# Fitting a helical binder to ribosome-binding factor A

A single histidine sits on the sheet that forms one side of this site on ribosome-binding factor A, from an Acidobacteriota bacterium. A charged loop joins that sheet to a helix, and a 64-residue minibinder lays two helices across them.

Target sequence: MLMPAPPHRHERLSDQVRDEVAELVAAELKDPRIGLATVTGVELSPDYRHVLALVTVLGEAEEQKRTLEGLESAAGFVAHELARRLRLRRMPEVVFALDRDAQEAERVDALLREMKGKP

Starting binder: SREEVEEIFKRMVKRFERTPEEIRQFVARRGGSPEEAEILVPLLEERFLRRLRRLARRLAEALA

This is the structural model for those sequences.
């Protein structure tokens, strides 16, 4: 009997996809347009056919644009590697986007920790 | 301070407003359909809302 999806299956797959995309971006993409990019998260569509990968890019707006263009060019390769490494039956569609708020969110988390730590 | 946190929230919202259009342009550049973009934009929006709700909850707890 095939079991129903276990609790947190979506979250577990999302974590696996995030780890693989992060490794690919850090070590496997050779496009010279890609600067220092860090994957901050992924989102999977409910049917698991689409992957939205969020990245931060070190640098100013022009560096960020150039890096995103390189990542866009590599999206097919990333999709192919995800399907291969995670043994997916279907190659997902991968889309990269800038995580424009990651640094601001980190700053808020730090400020809130300071507020909770002060009597 | 509370004011610093609130100002950061305002900046986050202002910056986020352009990100859905970036996704639409990305999908269009690679020949994708508007339907594909409409699958992805809600994912991004829900992630952003989760982040804001989490931070707002932490702010409320810090002020209690």
């Amino acid at each position: 009997m095939l079991m129903p999806a276990p609790p947190h299956r979506h979250e577990r797959l999302s974590d696996q996809v995030r780890d693989e995309v992060a490794e690919l971006v850090a070590a496997e993409l050779k496009d010279p347009r890609i600067g220092l990019a860090t994957v901050t998260g992924v989102e999977l569509s409910p049917d698991y056919r689409h992957v939205l990968a969020l990245v931060t890019v070190l640098g100013e707006a022009e560096e960020q644009k150039r890096t995103l263009e390189g990542l866009e060019s590599a999206a097919g390769f990333v999709a192919h590697e995800l399907a291969r490494r995670l043994r997916l039956r279907r190659m997902p569609e991968v889309v990269f986007a800038l995580d424009r708020d990651a640094q601001e969110a980190e700053r808020v988390d730090a400020l809130l920790r300071e507020m909770k730590g002060k009597p | 301070s509370r004011e610093e946190v609130e100002e950061i929230f305002k900046r986050m919202v202002k910056r986020f407003e352009r990100t859905p259009e970036e996704i639409r342009q990305f999908v269009a550049r690679r020949g994708g359909s508007p339907e594909e973009a409409e699958i992805l934009v809600p994912l991004l929006e829900e992630r952003f809302l989760r982040r804001l709700r989490r931070l707002a909850r932490r702010l409320a707890e810090a002020l209690a």

All structures and outcomes here are computed predictions, with no assay behind them. Each step alters the running best, initially the starting binder.

## The sheet and its acidic surroundings

Step 1. Binder Glu36 lies near the like-charged target Glu93, and binder Leu43 rests on target Glu43, Leu44 and Ser45. Is E36H+L43K neutral for binding?

Result: No, it is predicted to be very detrimental. The binder cannot be placed reliably, so contacts offer no explanation, and neither change can be singled out.

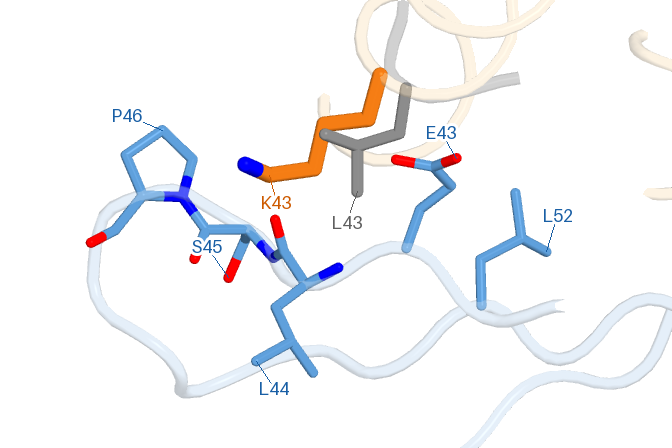
L43K overlaid on the earlier pose, with the old side chain gray, the new one orange, and target residues including Glu43, Leu44 and Ser45 blue. Only one of the repeated predictions is pictured each time, with dashes for its possible hydrogen bonds; the text goes by what most predictions agree on, which may be fewer bonds.

Step 2. Binder Arg11, in the first helix, forms a salt bridge with target Glu104. Does R11H strengthen or weaken the complex?

Result: It greatly weakens the predicted complex, leaving its arrangement uncertain. Histidine, shorter and mostly uncharged, may be a poor partner for that glutamate.

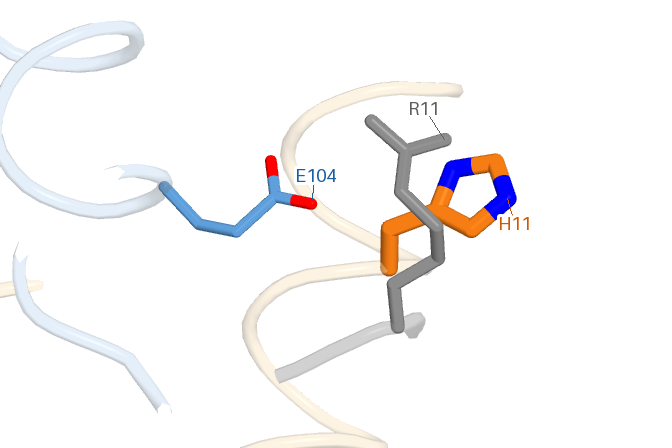
R11H overlaid on the earlier pose, beside target Glu104.

Step 3. Binder Arg47, in the second helix, hydrogen-bonds to the target's Thr40 backbone, lies against Glu43 and Leu54, and pairs with Glu43 and Asp99. Following R47K, how does the binder compare with the running best?

Result: It is predicted to bind worse. Lysine keeps the packing but loses the hydrogen bond and both salt bridges, suggesting that charge alone cannot replace arginine's branched tip.

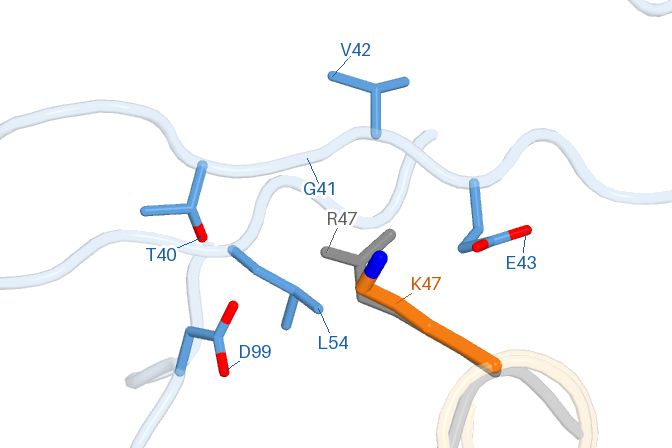
R47K with target Thr40, Glu43, Leu54 and Asp99.

## The rim of the interface

Step 4. Binder Ser1 grazes target Met115, while binder Arg15 brushes target Arg100, Asp101 and Glu104. Does S1G+R15N weaken the interaction?

Result: No, the modelled interaction tightens, and this becomes the running best. Gly1 still grazes Met115, and Asn15 brushes only Arg100. Removing a positive charge near Arg100 may help, though the two changes are not separated.

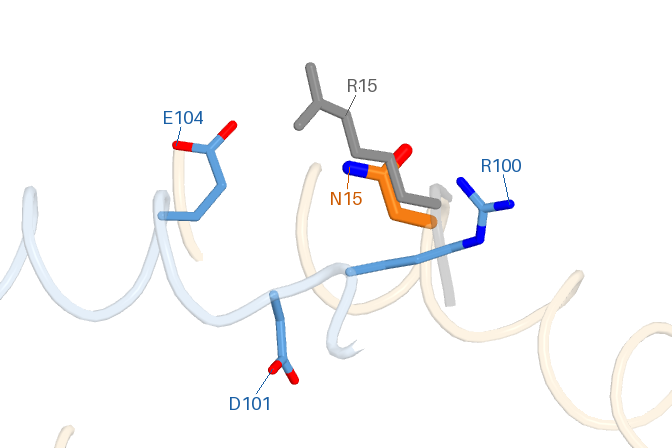
R15N with target Arg100, Asp101 and Glu104.

Step 5. Binder Arg58 pairs with target Asp109 and leans on Leu112. Is R58K neutral for binding?

Result: Yes, it is predicted to be about neutral, and is not kept. Lysine makes both contacts, which probably suffices here.

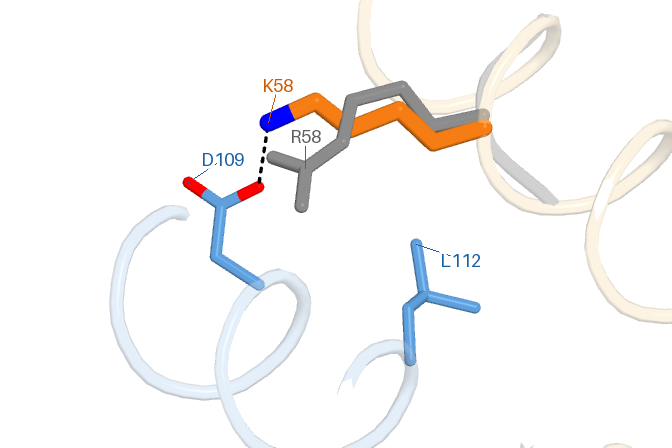
R58K with target Asp109 and Leu112.

Step 6. Binder Ile39 now only skims target Ser45 and His50. Does I39L strengthen or weaken the complex?

Result: Neither, in the prediction, so Ile39 stays. Leucine skims target Asp47 and His50, perhaps too lightly for its shape to matter.

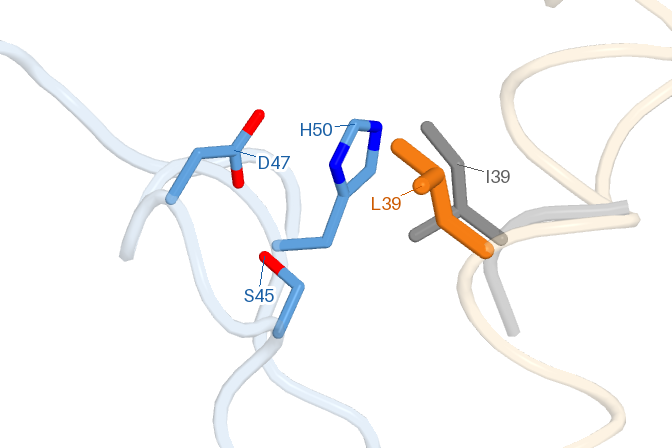
I39L with target Ser45, Asp47 and His50.

## The sheet face and the charged loop

Step 7. Binder Phe26 covers target Glu72, Val95 and Phe96. Binder Arg51 pairs with target Asp99 and touches Asp101 and Ala105. Following F26Y+R51Y, how does binding compare with the running best?

Result: Predicted binding is far worse. Tyr26 loses Phe96, while Tyr51 replaces the Asp99 salt bridge with a hydrogen bond. Losing charge beside the acidic loop is a plausible cause, but either change could contribute.

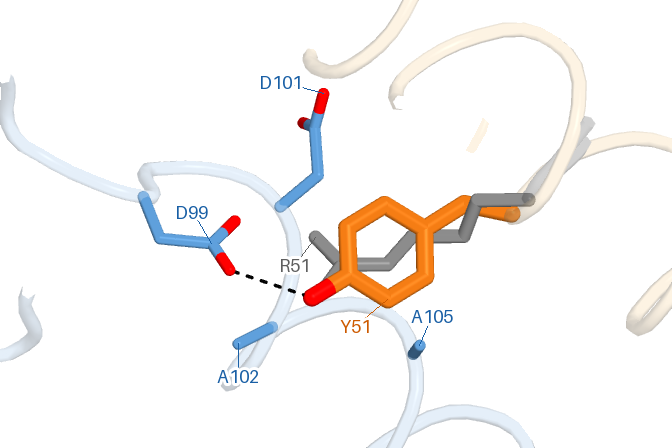
R51Y with target Asp99, Asp101, Ala102 and Ala105.

Step 8. Binder Phe26 shares target Val95 with binder Leu40, which also meets target His50. Does F26S+L40V weaken the interaction?

Result: No, the computed interaction tightens, and both changes carry forward. Ser26 hydrogen-bonds to target Glu72, and Val40 adds target Leu52 to its contacts. Binder Ile39 and Leu43 settle onto His50 and Leu52, respectively. Together, the smaller side chains may let the binder sit closer.

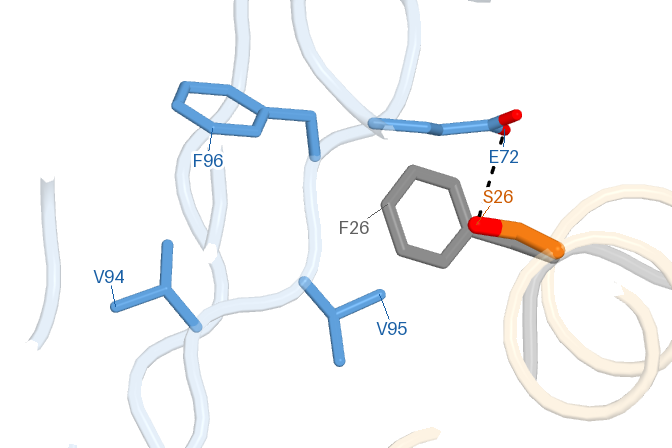
F26S with target Glu72, Val95 and Phe96.

Step 9. Binder Met12 nestles against target Asp101, Glu104 and Ala105, while binder Ile23 just reaches target Leu52, Val95 and Ala97. Is M12Y+I23F neutral for binding?

Result: No, predicted binding suffers greatly. No dependable arrangement emerges, so crowding by either new ring is only a guess.

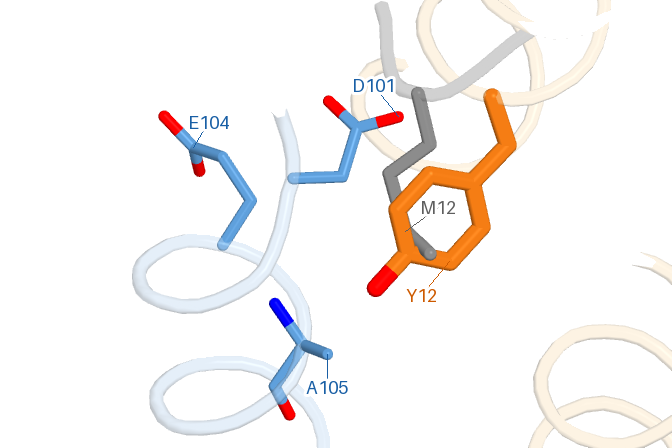
M12Y with target Asp101, Glu104 and Ala105.

Step 10. Binder Arg51 now bridges both target Asp99 and Asp101 and touches Ala105. Does R51Y alone strengthen or weaken the complex?

Result: It sharply weakens the modelled complex. Tyrosine keeps the packing and hydrogen-bonds to Asp99, but both salt bridges vanish. These aspartates appear to need a positive partner.

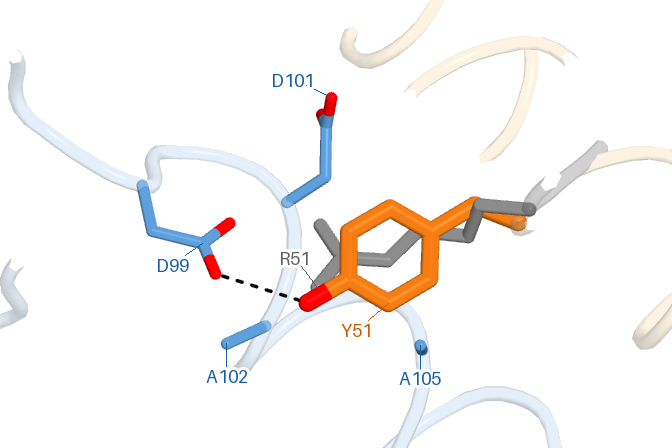
R51Y beside target Asp99, Asp101 and Ala105.

## The target helix and the loop at its base

Step 11. Binder Val5 contacts target Val108 and Leu111. Binder Arg58 pairs with target Asp109, touches Leu112 and lies near Arg113. Following V5A+R58K, how does the binder compare with the running best?

Result: It is expected to bind worse. Ala5 loses Val108, and Lys58 keeps its salt bridge but loses Leu112. R58K was neutral earlier, which casts suspicion on alanine's reduced packing, although the surrounding design has since changed.

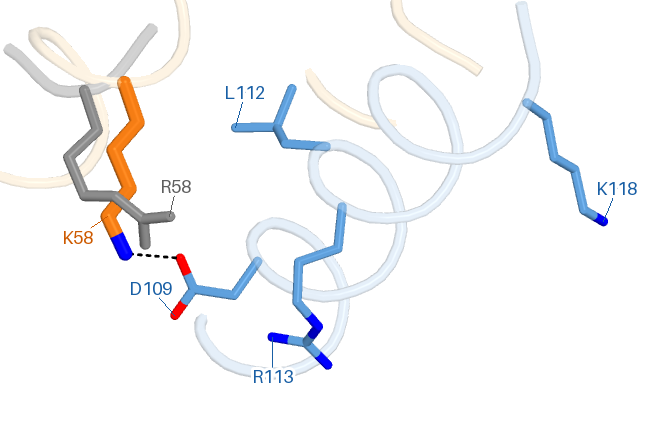
R58K with target Asp109, Leu112 and Arg113.

Step 12. Binder Phe48 lies against target Asp101. Does F48E weaken the interaction?

Result: Yes, the predicted interaction weakens greatly. Glu48 finds no lasting target contact, and binder Phe9 and Arg58 lose packing on the target helix. The acidic loop probably repels glutamate, and the ring may also support the binder's fold.

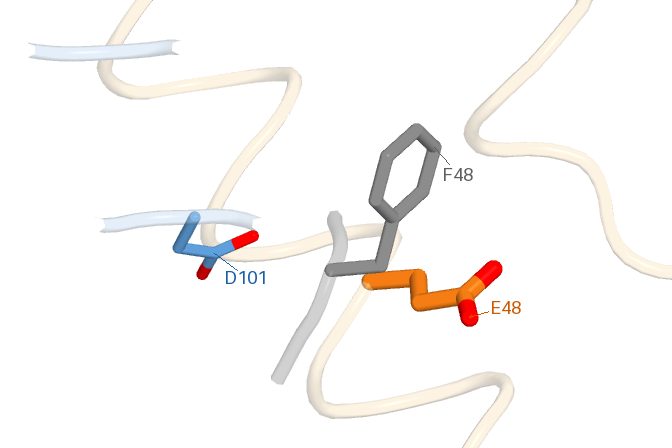
F48E with target Asp101.

Step 13. Binder Arg51 still pairs with target Asp99 and Asp101. Is R51P neutral for binding?

Result: No, it is computed to be very detrimental. Pro51 makes no stable contact, and neighboring binder Phe48 and Arg50 lose theirs with target Asp101 and Glu43. Like tyrosine, proline removes the charge, and it probably distorts the helix too.

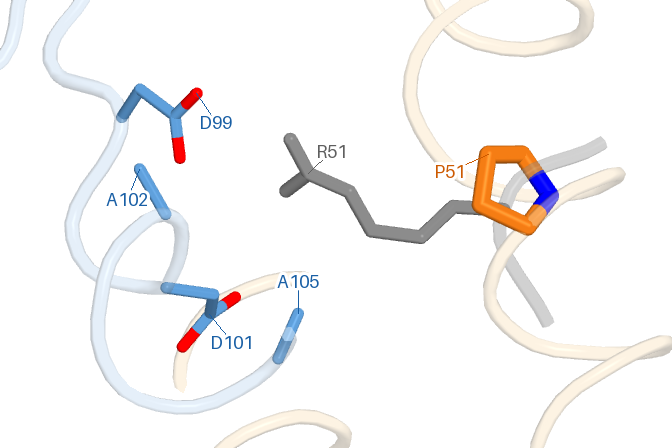
R51P with target Asp99, Asp101 and Ala105.

## Packing surfaces on either side of the loop

Step 14. Binder Val40 sits among target His50, Leu52 and Val95. Does V40W strengthen or weaken the complex?

Result: It weakens the predicted complex. Tryptophan spreads over target Glu43 to Ser45 and His50 to Leu52, but leaves Val95. Despite its broader contact, the ring may fit less well.

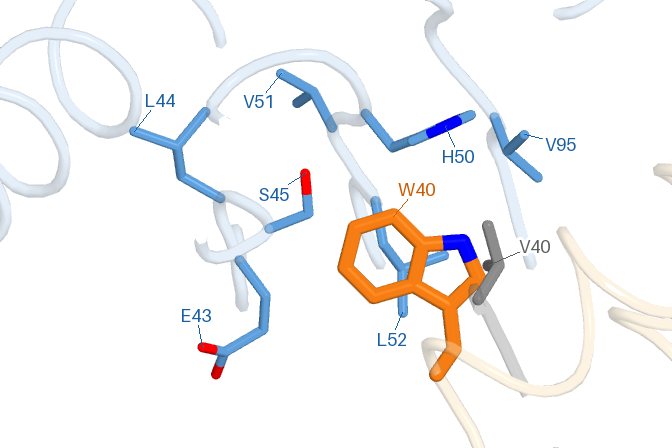
V40W with target Glu43, His50, Leu52 and Val95.

Step 15. Binder Ile8 rests on target Glu104, Arg107 and Val108. Following I8L, how does the binder compare with the running best?

Result: It is predicted to bind far better, and the change is kept. Leucine touches the same residues, so its contacts do not explain the gain. Binder Asn15 gains a hydrogen bond to Glu104, while binder Arg11 loses its salt bridge there. Leucine's shape or stronger preference for helices may help.

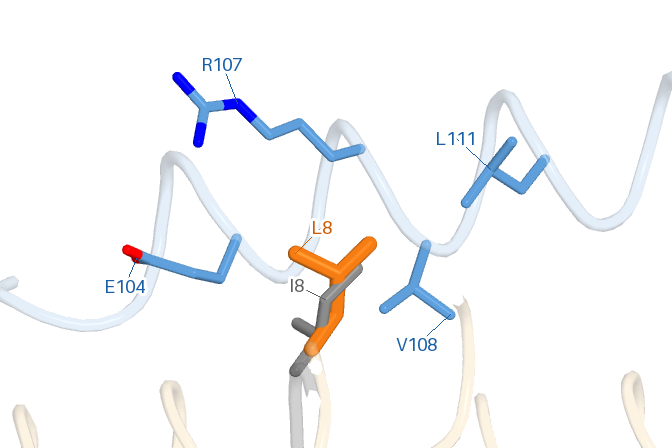
I8L with target Glu104, Arg107 and Val108.

Step 16. Binder Ser26 hydrogen-bonds to target Glu72. Does S26R weaken the interaction?

Result: Yes, modelled binding weakens, although arginine forms a salt bridge with Glu72 and reaches target Leu68. Binder Arg29 already pairs with that glutamate, so another arginine may add more bulk than benefit.

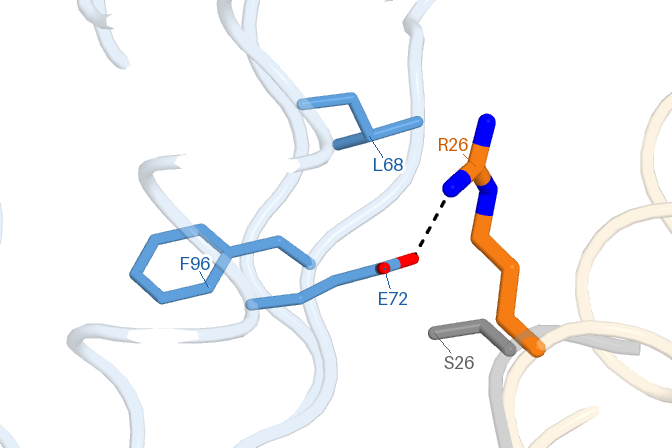
S26R with target Leu68, Glu72 and Phe96.

## What this target wants

The best design carries S1G+I8L+R15N+F26S+L40V and is predicted to bind far better than the start.

Final binder: GREEVEELFKRMVKNFERTPEEIRQSVARRGGSPEEAEIVVPLLEERFLRRLRRLARRLAEALA

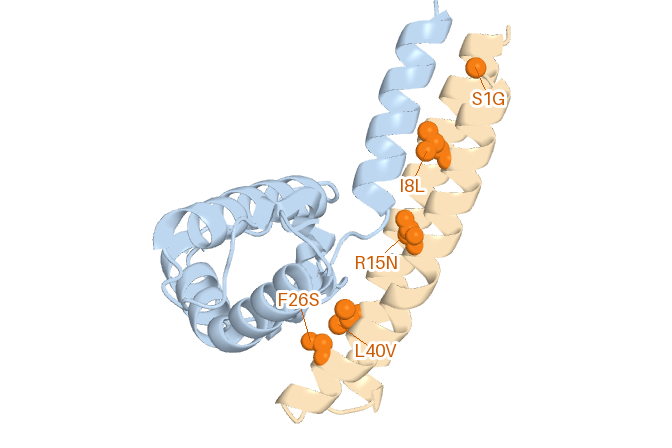
The final complex, with the target pale blue, the binder pale orange and side chains that differ from the start as orange spheres.

At the center, the predictions favor arginines at binder positions 47 and 51, facing the target's loop aspartates, with Phe48 alongside. Against the target helix, they favor Leu8 among hydrophobic neighbors such as Val5. Arg11 is preferred to histidine, though its salt bridge appears dispensable.

Near the sheet, they favor compact binder residues, with polar Ser26 and nonpolar Val40 supported as a pair. Gly1 and Asn15 likewise help together at the rim, while positions 39 and 58 each tolerate a similar side chain when changed alone.

The predictions discourage lysine at binder position 47, an acid at 48, tyrosine or proline at 51, and bulky replacements at 26 or 40, even when these add contacts.